# Reading an antibody interface with a mycobacterial DUF4352 protein

The target is a DUF4352 domain-containing protein from Mycobacterium.

Target sequence: MRRNTALAWILVALAASGCLGARHASAPSINDEVRVGELAFTVTSINLGVPATGHRTVQGVFHVVNLMVQNKGDRPRSVFCQDQTLRDPAGKRYTNVANIESPGDLVRIDPGAKVLVKCAFDVPSGTLPAAIELRDSPYSRGVTVRLLGGG

Starting antibody Fv: VH: QVQLVQSGAEVKKPGASVKVSCKASGYISVTTSFHWVRQAPGQGLEWMGRILFLLGVTKYAPRLQDRVTMTRDTSTSTVYMELSSLRSEDTAVYYCARSESKSRRGYSTMAYWGQGTTVTVSS VL: DVVMTQSPLSLPVTLGQPASISCKSSQSLDDDDGNTELNWFQQRPGQSPRRLIYKVSNRSSGVPDRFSGSGSGTDFTLKISRVEAEDVGVYYCMQDATLPLTFGQGTRLEIK

Every structure and binding effect here is a computed prediction, presumably reasonable but never measured.

## CDR-H1 and its light-chain partners

With H:S33R in place, the target is predicted to be engaged far better than by the starting design. (H: and L: mark the binder's heavy and light chains, unprefixed residues are the target's, and each chain is numbered sequentially.) H:Ser33, in CDR-H1, has no lasting contact. Arginine reaches far enough to hydrogen-bond to the backbone of Asn99 and Pro103, lie against Gly104 and form a salt bridge with Asp105. Its positive, donor-rich tip appears well suited to this loop. The variant becomes the incumbent, the design on which further swaps are made and judged.

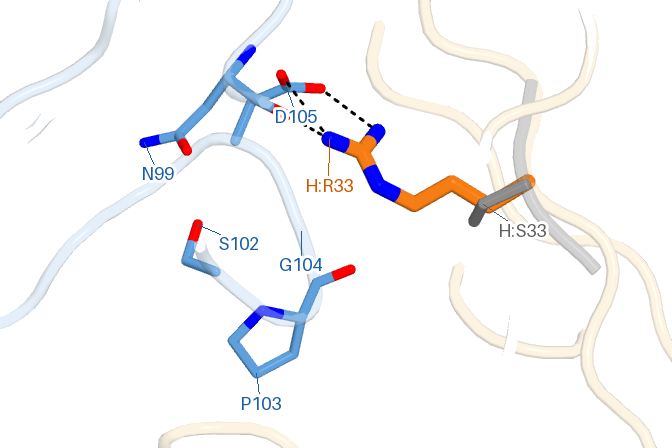
H:S33R beside Asn99, Pro103, Gly104 and Asp105, with the old side chain gray, the new one orange and target residues blue. Each close-up shows one of several predicted models, with close polar atoms joined by dashes; the text follows the consensus of the predictions, so the two can differ.

The variant H:I28F/L:A97V/L:L101I is modelled as a tighter binder than the incumbent. H:Phe28 trades a backbone hydrogen bond to Thr57 for contact with His55. In CDR-L3, L:Val97 meets Arg108 where alanine only grazed Pro103, and L:Ile101 keeps leucine's contact with Pro103. Better packing may outweigh the salt bridge that H:Arg104 loses with Asp83, though no single swap can take the credit. All three carry forward.

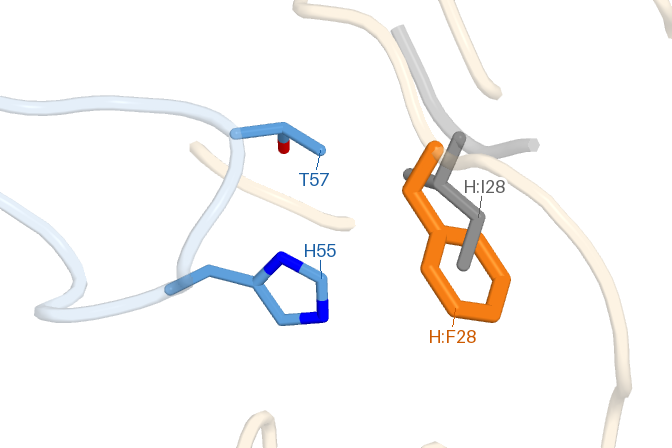
H:I28F with target residues His55 and Thr57.

For H:Y27F/H:V30I/L:D31N, the predicted verdict is an improved binder. Neither ring at H:27 makes steady contact. H:Ile30 covers Asn96, Val97, Ala98 and Asp122 as valine did, but leaves Phe62. In CDR-L1, L:Asn31 gives up aspartate's hydrogen bond to Ser78 and rests against Arg108, while H:Arg104 picks up a bond to Ser78 and contact with Phe80. That rearrangement may contribute, and the trio joins the incumbent.

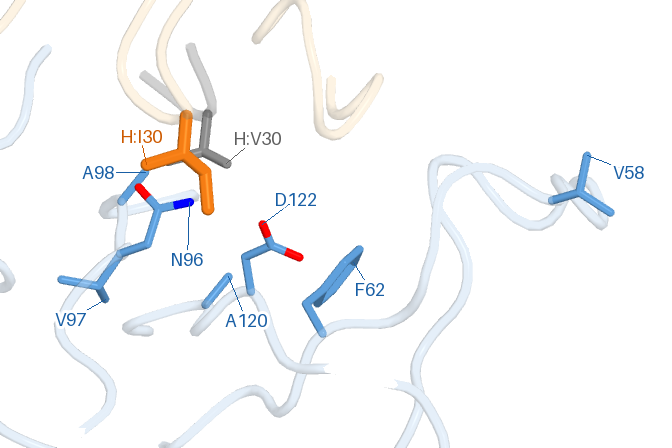
H:V30I among Phe62, Asn96, Val97, Ala98 and Asp122.

In silico, the affinity of H:I30A/L:N31D/L:I101L falls far below the incumbent's. H:Ala30 gains a backbone hydrogen bond to Asn96 but no longer reaches Ala98 or Asp122. L:Asp31 bonds to Ser78 again, and H:Arg104 loses its bond to that side chain. L:Leu101 still touches Pro103. An underfilled patch at H:30 and the exchange at Ser78 could both be costly. The incumbent stays.

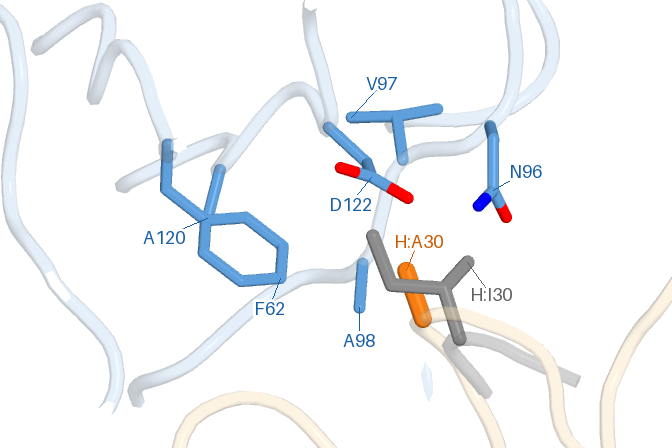
H:I30A facing Asn96, Val97, Ala98 and Asp122.

## Along the stretch from Pro103 to Arg108

If you make L:N31W, predicted binding goes down. Tryptophan keeps asparagine's contact with Arg108 and spreads onto Leu106 and Val107, so the contacts alone do not explain the decline. The bulky ring may carry a cost in fit, and it is dropped.

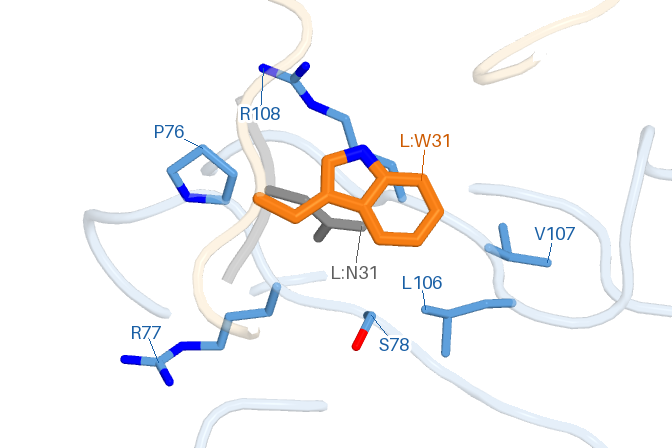
L:N31W near Ser78, Leu106, Val107 and Arg108.

In the computational screen, H:T31S/L:N31D/L:L99W is predicted to weaken binding greatly. H:Thr31 sits against Ala98 and Asp105, which serine, a methyl group smaller, only brushes. L:Asp31 leaves Arg108 for Ser78, and H:Arg104 again loses its bond to that side chain. L:Trp99 touches Pro103 as leucine did, while H:Tyr107 comes away from Gly104. The blame cannot be divided, and none of the swaps is kept.

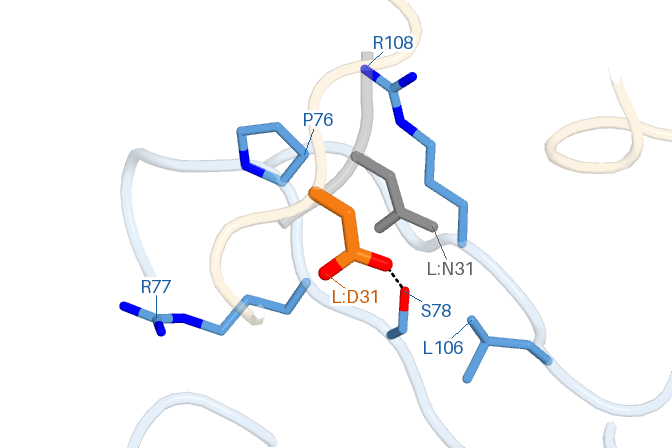
L:N31D with Arg77, Ser78, Leu106 and Arg108.

With H:R33Y/H:L54V/L:D30Y in place, the target is expected to be engaged far worse. The variant cannot be placed reliably on the target, so its contacts are unknown. In the incumbent, H:Leu54 only skims Ala52, L:Asp30 bonds to Arg108 through its own backbone, and H:Arg33 grips the loop around Asp105. Losing that arginine is a plausible cause, though not isolated here. The incumbent stands.

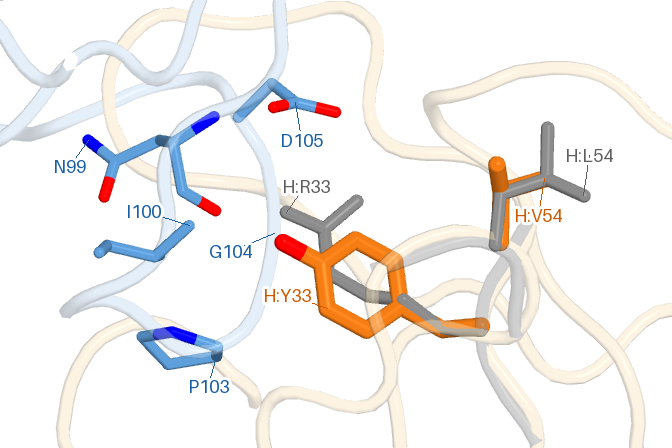
H:R33Y/H:L54V laid onto the earlier design's pose, near Asn99, Ile100, Pro103 and Asp105.

The variant L:D30E is modelled as about on par with the incumbent. Its hydrogen bond to Arg108 comes from the binder's backbone, which probably explains why it survives a longer side chain. Glutamate also reaches Pro76, without clear benefit, so aspartate stays.

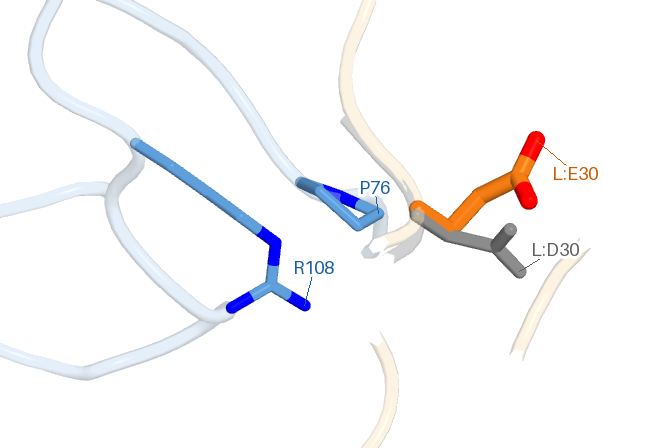
L:D30E with Pro76 and Arg108.

For L:L99V, the computed verdict is a roughly equivalent binder. Valine meets Pro103 just as leucine does, suggesting that either aliphatic side chain suits the proline ring. New heavy-chain contacts with Val58, Glu101 and Pro103 bring no evident gain, and leucine is retained.

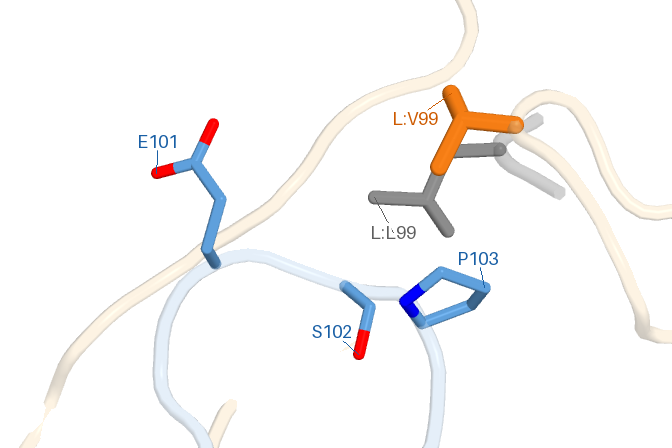
L:L99V beside Glu101, Ser102 and Pro103.

## Across the heavy-chain loops

In silico, affinity declines steeply with H:T31S/H:R33Q/H:R50H. H:Ser31 retains only a trace of threonine's packing. H:Gln33 loses the Asp105 salt bridge and the bonds to the backbone of Asn99 and Pro103. In CDR-H2, H:His50 loses arginine's bonds to the backbone of Ile100 and Ser102. Glutamine and histidine can donate hydrogen bonds, but seem to lack the reach and charge useful here. The variant is set aside.

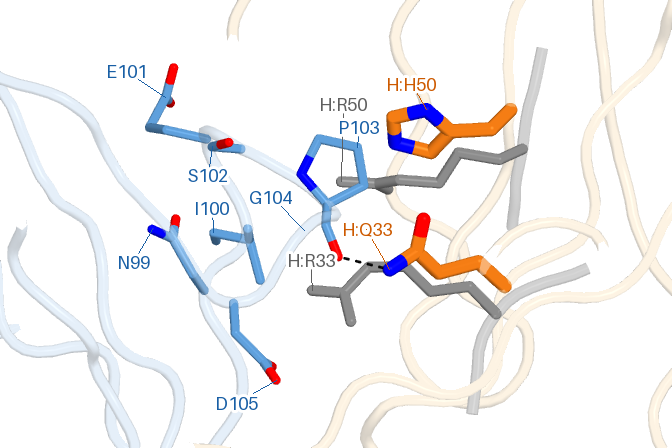
H:R33Q/H:R50H along the target from Asn99 to Asp105.

Make H:Y107W, and predicted binding stays about where it was. Both aromatic side chains lie against Gly104 from CDR-H3. Glycine leaves its backbone accessible to a flat ring, and the larger ring finds no new partner. Tyrosine remains.

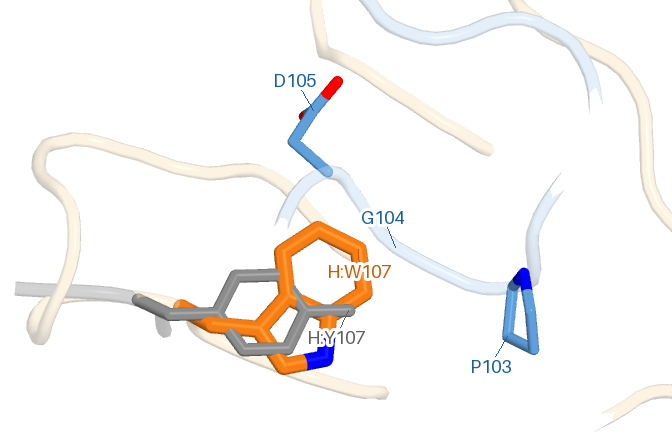
H:Y107W next to Pro103, Gly104 and Asp105.

The screen predicts that H:R50H/H:R104S/L:D30E weakens binding sharply. H:His50 touches Pro103 but forfeits the bonds to Ile100 and Ser102. In CDR-H3, H:Arg104 hydrogen-bonds to Ser78 and the Asp136 backbone, leans on Phe80 and Leu106, and pairs with Asp83, whereas serine holds nothing steadily. L:Glu30 keeps its bond to Arg108 and is about neutral alone, so the loss probably comes from replacing one or both arginines. Nothing carries forward.

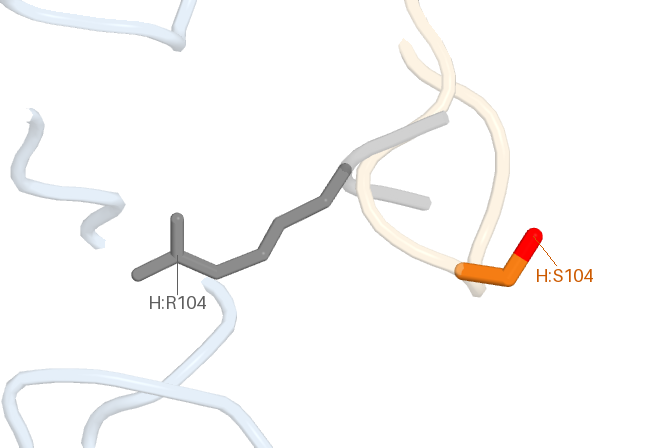
H:R104S with the old binder laid onto the new pose and no target residue close enough to draw.

## Around Phe62 and Ser78

With H:I30E in place, the modelled binder engages the target far worse. Glutamate gains Phe62 but abandons isoleucine's contacts with Asn96, Val97 and Ala98, and puts its negative charge close to Asp122. Repulsion on top of lost packing is the likely explanation. Isoleucine stays.

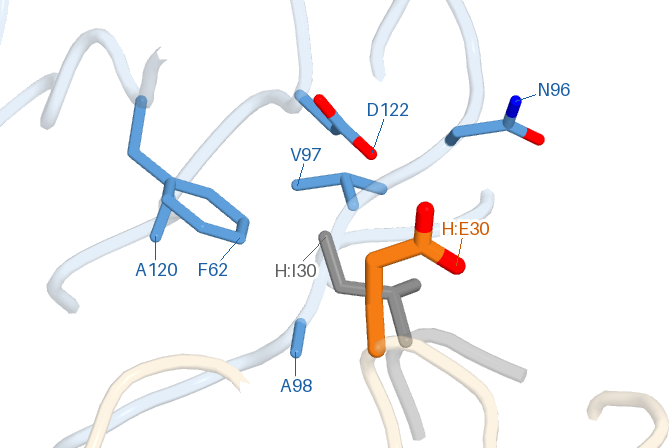
H:I30E among Phe62, Val97, Ala98 and Asp122.

The variant H:L55F/L:L29I/L:I101E is predicted to bind more loosely. In CDR-H2, H:Phe55 extends leucine's contact with Phe62 to Ala98, Ile100 and Ala120, while H:Val57 loses Ile100. Either residue at L:29 scarcely reaches Arg108. L:Glu101 still meets Pro103, but now sets a charge against a nonpolar ring, which may be costly. These effects cannot be separated, and the incumbent holds.

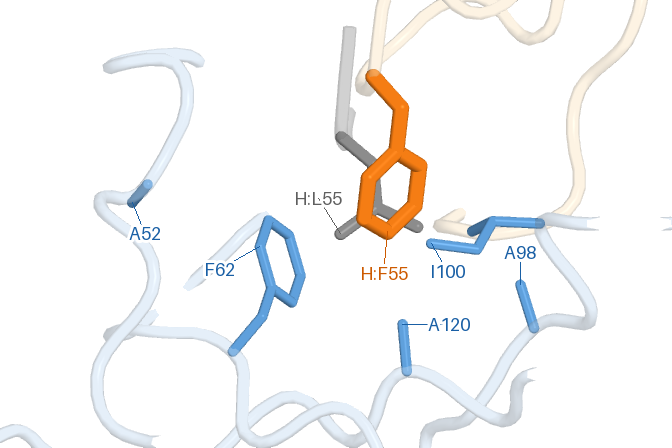
H:L55F with Phe62, Ala98, Ile100 and Ala120.

For L:N31D alone, the predicted verdict is an impaired binder. Aspartate stays against Arg108 and gains a hydrogen bond to Ser78. However, H:Arg104 and L:Asp32 both lose their bonds to that serine's side chain, and H:Arg104 also releases the Asp136 backbone. Aspartate seems to compete with its neighbours for Ser78, so asparagine stays. The decline is smaller than in the earlier combinations containing this swap, suggesting that their other changes also cost something.

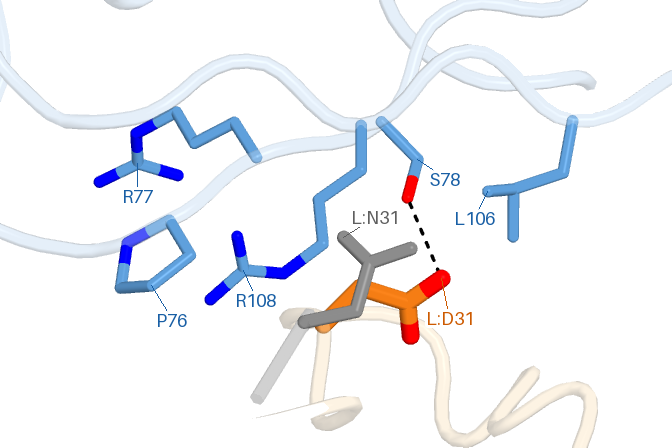
L:N31D near Pro76, Arg77, Ser78 and Arg108.

## The interface as a whole

The best design overall is the third variant, predicted to bind far better than the start, with a confidently modelled interface. It carries H:Y27F/H:I28F/H:V30I/H:S33R/L:D31N/L:A97V/L:L101I.

Final sequence: VH: QVQLVQSGAEVKKPGASVKVSCKASGFFSITTRFHWVRQAPGQGLEWMGRILFLLGVTKYAPRLQDRVTMTRDTSTSTVYMELSSLRSEDTAVYYCARSESKSRRGYSTMAYWGQGTTVTVSS VL: DVVMTQSPLSLPVTLGQPASISCKSSQSLDNDDGNTELNWFQQRPGQSPRRLIYKVSNRSSGVPDRFSGSGSGTDFTLKISRVEAEDVGVYYCMQDVTLPITFGQGTRLEIK

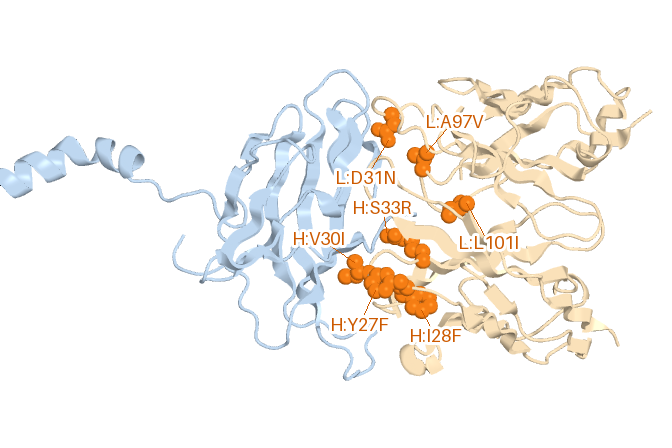
The final complex, with the target pale blue, the binder pale orange and side chains that differ from the start as orange spheres.

The predictions favor long, positive side chains that reach the target's backbone and acidic residues. The clearest case is H:Arg33 at Asn99, Pro103 and Asp105. H:Arg50 at Ile100 and Ser102, and H:Arg104 at Ser78 and Asp83, also appear to carry the interface, though that evidence comes from combined swaps.

Around them, the models favor a branched hydrophobic residue at H:30 over Val97 and Ala98, and neutral asparagine at L:31 beside Arg108. Aliphatic residues at L:99 and L:101 suit Pro103, tyrosine or tryptophan at H:107 covers Gly104, and either acid serves at L:30.

They disfavor negative charge at H:30 near Asp122, aspartate or tryptophan at L:31, and variants that strip out the interface arginines. Extra contact alone does not ensure better predicted binding, so judge each swap by what its neighbours lose as well as by what it gains.